# Reshaping an antibody interface against a phage tail assembly chaperone

The target is a phage tail assembly chaperone protein (E, or 41 or 14) from Clostridiaceae.

Target sequence: MARKISVKPVERIELEFADGTKKDILFSAASVATLDEEFDGALKVVSKIQTQPYETGAKIIYAGMKVCDDSITLDEVKALTVEMPFDIIMELIEEFTNNLSKTMNKKDIGAFKKDFIKEILQNMK

Starting antibody Fv, numbered sequentially along each chain: VH: QVQLKQSGAELVRPGASVKLSCKASGYTFTANNINWLKKRPGQGLEWIARINPLKGESYYNENFKDKATLTAEKSSSNVYMQLSSLTSEDSAVYFCARLLAINLIWFAYLIDVWGTGTTVTVSS VL: DIVMTQSQKFMSTSGGDRVSITCKTSQNIGDDLAWFQQKPGQSPKLLIYSADSRYTGVSDRFTGSGSGTEFIFTISYAQSEDLADYFCHQLYEPPLTFGAGTKLELK

Predicted structure:
């Protein structure tokens, strides 16, 4: 008897810039893996939102863009984010954290909240 | 310094509306939700609602969804709460408070900074 | 709605003693509990978050313990500046709910 698992595709986000340039973002397990591999982890990156919102945004956007274009670099993404309104950067951070939370069960969420609050308070010092 | 400065005391008549303000300073306004809470003497605090100032989205306690309306003004870092159809039961001290959260699932982060409070008195 | 019960409305201290305040919840909330201090005419001040963690700048005389449905807030060496209302608060799920408070007074 085969085990059946339904897979619902994660919805991509398309950014369109004033010059007509288009970039795709996919916030999935792969984008979390990028943050884990290239930075100090997804929770640590997000924990700096209060003190380093632009740098936090660039890293998160990079992780999502890299899923769709493996050749993209953090420096290229930083250059793109200079053109982005701050409210758009914050909206993308919120989309990432919403998707991250959907992959966690309630027990795992509880365990991370305590550590996450400590990290946020530490970074606000 | 992180601060939430609230508007001054209000004396209003039954049936009127009042709009309370909460000005945030010392942090990135759109990075956190703002809550509103009601305190009457001899009772515990009641959570009214919160607003995500980034999207302007508000989430209400069912008991207050017909009483309170929250809005945010990004340009001035202000959150407003309008209370409608006032009765004597609406007489209270109202607080705004910062929730360290960036989305709904992370809602239970922390209320860390409270406003100064606004006393509303509804009298005939 | 999650009911937060502080069974003692008042607690008395002679100064210098250990004071413990209990908060019970109507359902398991894990560690999603905070303790606040409120002095007359002032806004609440956060003391303890995540059941047992002290907020920035809070004296180590204040401790929190417990998990699930029963939580304890302790002042290890009560001082005159600690005379205030203390209330618990859950951040597990909306609507956010609060204990009615425990007033610490002189004997």
């Amino acid at each position: 008897m085969a085990r059946k698992i339904s897979v619902k595709p994660v919805e991509r986000i398309e950014l369109e810039f004033a010059d007509g340039t288009k970039k795709d973002i996919l916030f999935s397990a792969a984008s979390v893996a990028t943050l884990d591999e290239e930075f100090d982890g997804a929770l640590k990156v997000v924990s700096k939102i209060q003190t380093q919102p632009y740098e936090t945004g660039a890293k998160i956007i990079y992780a999502g863009m890299k899923v769709c274009d493996d050749s993209i670099t953090l420096d290229e993404v930083k250059a793109l984010t200079v053109e982005m309104p701050f409210d758009i950067i914050m909206e993308l951070i919120e989309e990432f954290t919403n998707n991250l939370s959907k992959t966690m069960n309630k027990k795992d969420i509880g365990a991370f909240k305590k550590d996450f609050i400590k990290e946020i308070l530490q970074n606000m010092k | 310094q992180v601060q939430l400065k609230q508007s001054g005391a209000e004396l209003v008549r039954p049936g009127a509306s009042v709009k309370l303000s909460c000005k945030a300073s010392g942090y990135t306004f759109t990075a956190n939700n703002i809550n509103w809470l009601k305190k009457r003497p001899g009772q515990g605090l009641e959570w009214i609602a919160r607003i995500n100032p980034l999207k302007g989205e508000s989430y209400y306690n069912e008991n207050f969804k017909d009483k309170a309306t929250l809005t945010a003004e990004k340009s001035s870092s202000n959150v407003y709460m309008q209370l409608s159809s006032l009765t004597s039961e609406d007489s209270a001290v109202y607080f705004c408070a910062r929730l360290l959260a960036i989305n709904l699932i992370w809602f239970a982060y922390l209320i860390d900074v409270w406003g100064t409070g606004t006393t509303v008195t509804v009298s005939s | 709605d999650i009911v937060m019960t502080q069974s003692q409305k008042f607690m008395s201290t002679s100064g210098g003693d250990r004071v413990s305040i209990t908060c019970k919840t109507s359902q398991n909330i894990g560690d999603d509990l905070a303790w606040f201090q409120q002095k007359p005419g002032q806004s609440p001040k956060l003391l303890i978050y995540s059941a047992d963690s002290r907020y920035t700048g809070v004296s180590d005389r204040f401790t929190g313990s417990g998990s699930g449905t029963e939580f304890i807030f302790t002042i290890s060496y009560a001082q005159s500046e600690d005379l205030a209302d203390y209330f618990c608060h859950q951040l597990y799920e909306p609507p956010l709910t609060f204990g009615a408070g425990t007033k610490l007074e002189l004997k």

All structures and changes in binding here are computed predictions, with no measurement to confirm them.

## The heavy CDR3 loop and its light-chain neighbors

The first trial, heavy T30D/N103D with light D32Y, is disfavored by the calculation. In the starting design, light D32 forms a salt bridge with target K113, while the two heavy residues only graze the target. The variant cannot be placed reliably, so losing that charge pair is only a plausible cause. The starting design remains the parent, the design on which the next trial builds.

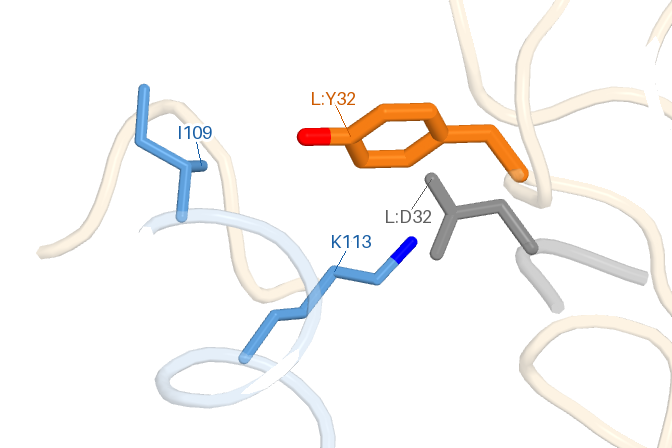
Light D32Y near target I109 and K113, with the old side chain gray, the new one orange and target residues blue. Dashes in these pictures mark polar contacts in a single prediction; the text goes by what most predictions agree on, which may be fewer bonds.

Heavy N103S/I105S is favored and becomes the parent. Heavy N103 made only marginal contact, and heavy I105 had no steady partner. Both serines now hydrogen-bond to target N98, and heavy S103 rests against target T97, although heavy W106 loses its bond to that residue's backbone. Small hydroxyl groups seem to suit this polar stretch of helix.

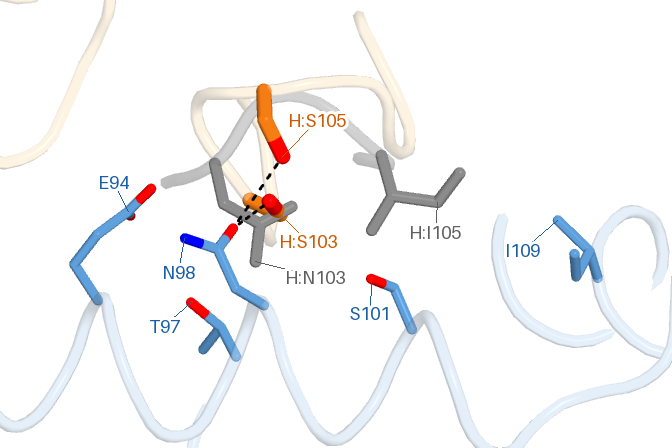
Heavy N103S/I105S beside target E94, T97, N98 and S101.

With heavy L104M/S105D, predicted binding is about unchanged, and the parent stays. Heavy position 104 gives up its packing and backbone hydrogen bond with target E94, and heavy 105 loses its bond to target N98. Only glancing contacts replace them, so the contacts do not explain the tolerance.

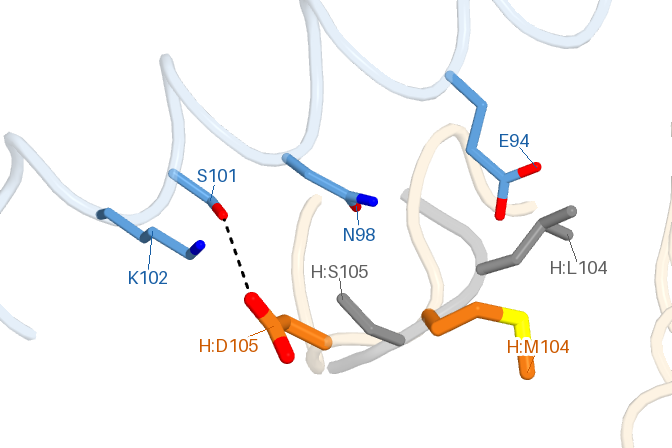
Heavy L104M/S105D near target E94, N98, S101 and K102.

The model rates heavy S103A with light T56S less likely to bind. Alanine lacks the hydroxyl that bonded to target N98, and its packing against target T97 is gone too. Light T56 had merely brushed target K125. The missing hydroxyl is the likelier cause, though other loop contacts also rearrange.

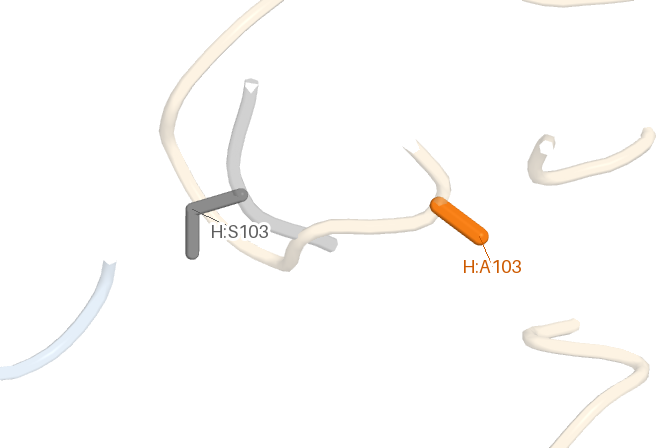
Heavy S103A, with the parent laid onto the new pose and no target residue near enough to draw.

Heavy F107A/A108T/Y109T makes little difference to the prediction and is not kept. Removing the heavy F107 ring sacrifices packing against target S101, I109 and F112. Meanwhile, heavy T108 hydrogen-bonds to target K113, and light E93 gains a salt bridge with target K106. The gains may offset the loss.

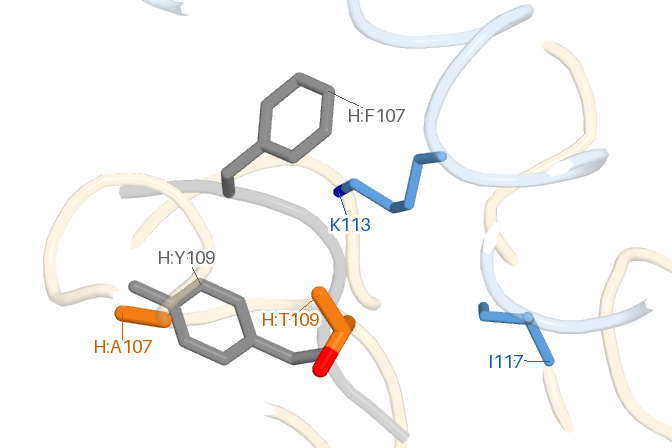
Heavy F107A/Y109T near target K113 and I117, with the parent laid onto the new pose.

The calculation disfavors heavy S105Y/L110V. The bulky tyrosine loses the serine's bond to target N98 and only skims target E94. Valine still meets target I117 but, being shorter than leucine, no longer reaches target L121. Either loss could contribute.

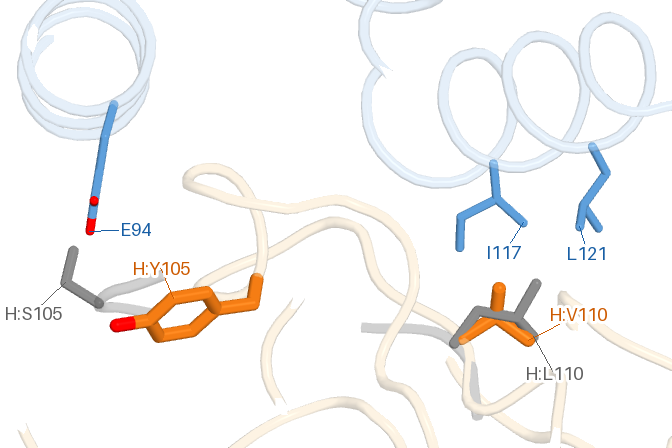
Heavy S105Y/L110V near target E94, I117 and L121, with the parent laid onto the new pose.

Heavy L104K/S105N is less likely to bind, by the model. Lysine could in principle pair with target E94, yet it makes only faint contact, losing the leucine's packing and backbone bond. Asparagine is polar but does not reproduce the serine's bond to target N98. Complementary chemistry apparently needs suitable geometry as well.

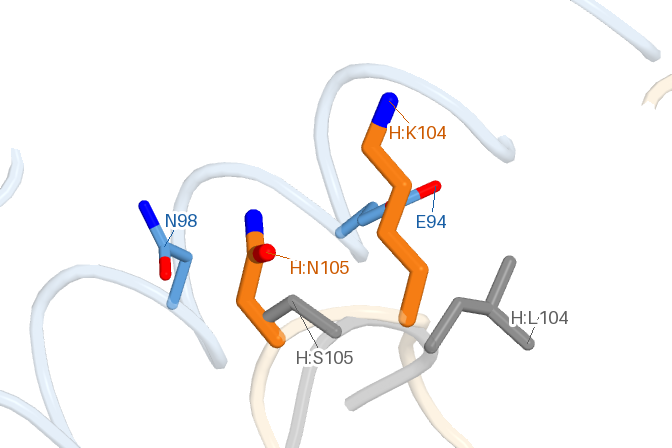
Heavy L104K/S105N beside target E94 and N98.

## The target's lysines and the surrounding loops

Heavy A108G/Y109T with light D31E is favored by the calculation, and all three substitutions carry forward. Heavy G108 trades packing for a backbone hydrogen bond to target K113. Heavy T109 settles against target K113, F116 and I117, whereas the tyrosine hardly engaged the helix. Light E31 preserves the salt bridge to target K114, and light E93 gains one to target K106. Smaller side chains may let the loop sit closer, but no substitution can be credited alone.

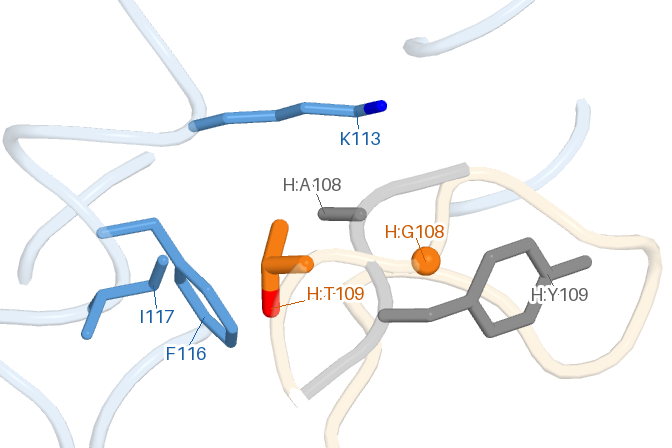
Heavy A108G/Y109T against target K113, F116 and I117.

Heavy T28I/W106P with light S53D comes out level with the parent in the model and is set aside. The isoleucine adds target P53 to an existing F86 contact, the proline meets target I109, and the aspartate pairs with target K118. However, heavy I102, S103 and L104 each lose a packing contact, perhaps cancelling the benefit.

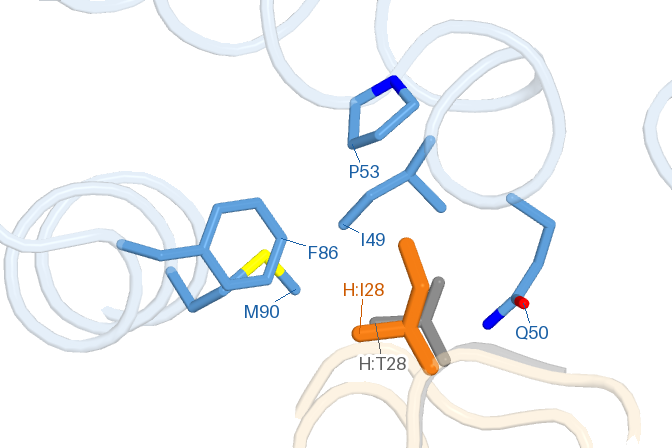
Heavy T28I among target I49, Q50, P53, F86 and M90.

Combining heavy G108N with light D52G/Y92V lowers the modelled likelihood of binding. Heavy N108 keeps the backbone bond to target K113. Light G52, however, cannot form the aspartate's salt bridge to target K114, and light V92 loses the tyrosine's packing against target K106. These lysine contacts are reasonable suspects, although heavy-chain contacts shift too.

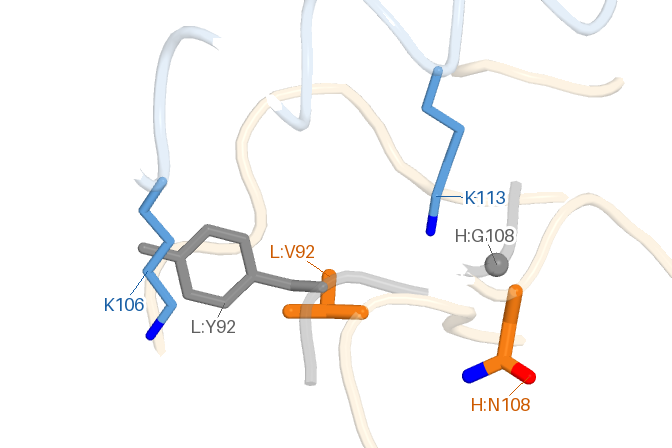
Heavy G108N and light Y92V near target K106 and K113.

Heavy S105V with light S50T/Y92F is disfavored. Both conservative light substitutions retain their packing, against target K114 and K106 respectively. The valine touches target N98 but has no hydroxyl to bond with it, and nearby heavy I102 leaves target F112 and F116 for M90. The cost may lie in this wider loop rearrangement, since the N98 bond was lost without penalty in the heavy S105D trial.

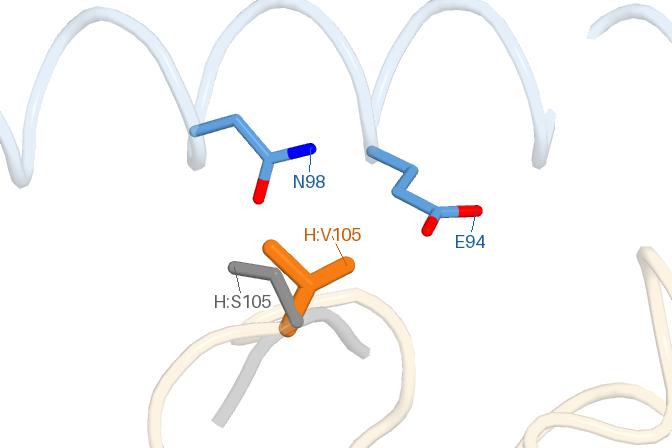
Heavy S105V beside target E94 and N98.

## Heavy CDR1 and the rest of the binding surface

Heavy N32I with light D32K is strongly disfavored by the calculation. In the parent, heavy N32 hydrogen-bonds to target Q50 and light D32 pairs with target K113. An isoleucine side chain cannot make that bond, and the new lysine would put like charges together. This remains inference, because the model finds no dependable pose for the variant.

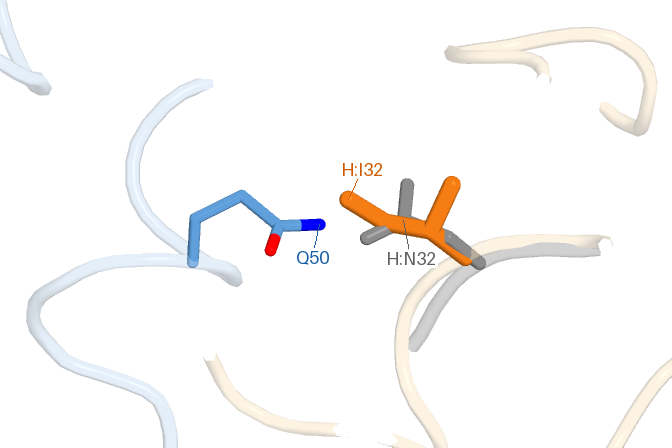
Heavy N32I near target Q50, with the variant laid onto the parent's pose.

Heavy T28I/A31V/I102L is more likely to bind, by the model, and becomes the parent. Heavy I28 extends from target F86 to P53 and Q50, adding a backbone bond to the latter. Heavy V31 presses against target I49 and Q50, which alanine scarcely reached. Heavy L102 lies against target V46, I49, T97 and F116, giving up the isoleucine's F112 contact and T97 backbone bond. Broader hydrophobic packing plausibly outweighs the losses, which include the bond from heavy G108 to target K113.

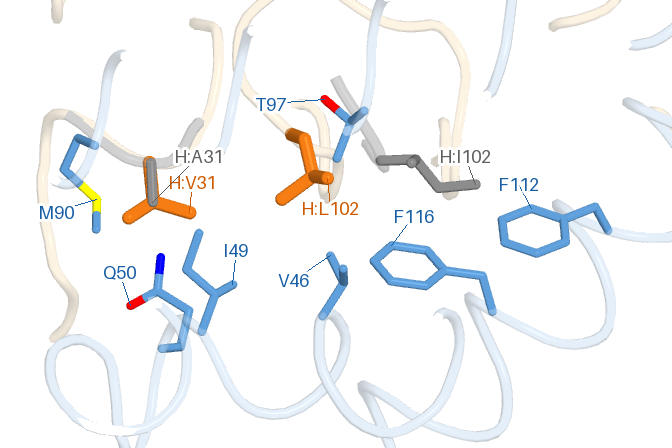
Heavy A31V/I102L among target V46, I49, Q50, T97 and F116.

The calculation is indifferent to heavy A101G/W106P, so the parent stands. Neither original residue has a firm target contact. The glycine brushes target F116 and I120, while the proline packs against target S101 and I109. These extra contacts bring no evident advantage.

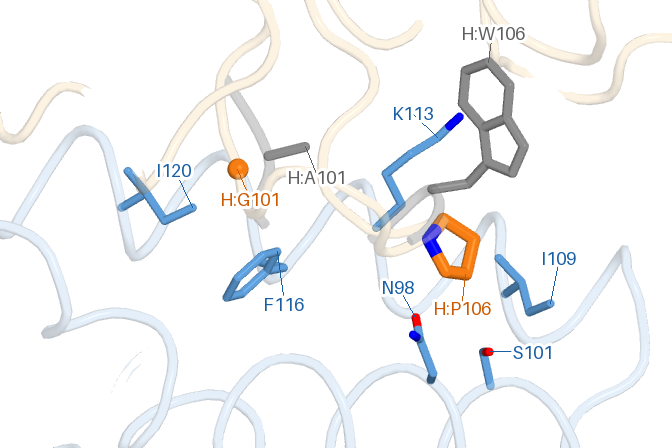
Heavy A101G/W106P near target S101, I109, F116 and I120.

Heavy T30L with light S53D leaves predicted binding about the same and is not adopted. Leucine firms up a slight contact with target F86, and aspartate again forms a salt bridge with target K118. Heavy Y27 and I28 lose their hold on target Q50, however, which may even out the exchange.

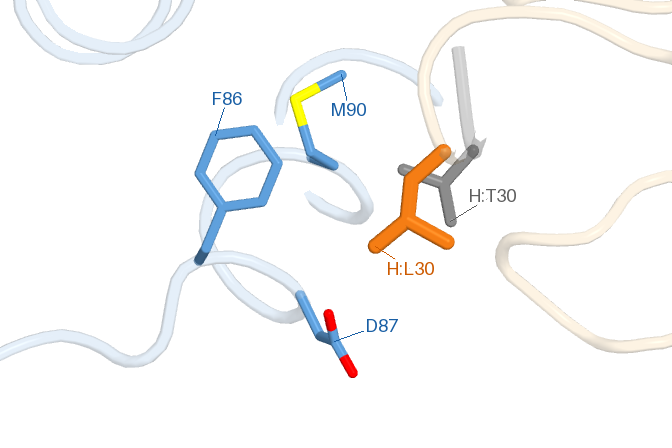
Heavy T30L beside target F86, D87 and M90.

## The whole interface

The best design carries heavy T28I/A31V/I102L/N103S/I105S/A108G/Y109T and light D31E. The calculation strongly favors it over the start, with moderate confidence in the predicted interface.

Final sequence: VH: QVQLKQSGAELVRPGASVKLSCKASGYIFTVNNINWLKKRPGQGLEWIARINPLKGESYYNENFKDKATLTAEKSSSNVYMQLSSLTSEDSAVYFCARLLALSLSWFGTLIDVWGTGTTVTVSS VL: DIVMTQSQKFMSTSGGDRVSITCKTSQNIGEDLAWFQQKPGQSPKLLIYSADSRYTGVSDRFTGSGSGTEFIFTISYAQSEDLADYFCHQLYEPPLTFGAGTKLELK

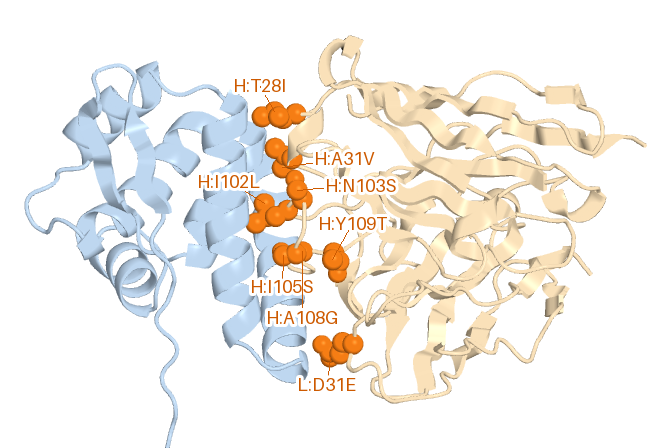
The final complex, with the target pale blue, the binder pale orange and side chains that differ from the start as orange spheres.

The predictions favor aliphatic side chains at heavy 28, 31 and 102, which together cover target V46, I49, P53, F86 and F116, with polar heavy N32 bonding to target Q50. Heavy L100 and L110, along with light Y49 and Y55, cover another hydrophobic patch at target I117, I120 and L121.

Around these patches, the favored design matches charges. Acidic light residues 31, 32, 52 and 93 meet target K106, K113 and K114, while heavy K55 and K74 meet target E94 and D87. Trials adding a salt bridge to target K118 show no net gain.

Within heavy CDR3, the model favors glycine and threonine at 108 and 109, and serines at 103 and 105. Those serines bond to target N98 when introduced, though they are not among the final design's main contacts. At heavy 105, the variant with aspartate is tolerated, while those with tyrosine, asparagine or valine are disfavored.

Above all, the predictions argue against replacing light D32, since both variants that do so lack a reliable pose. Stripping the charge from light 52 or shortening heavy L110 also accompanies poorer predictions. Every trial changes several residues, so each of these preferences is inferred from combinations.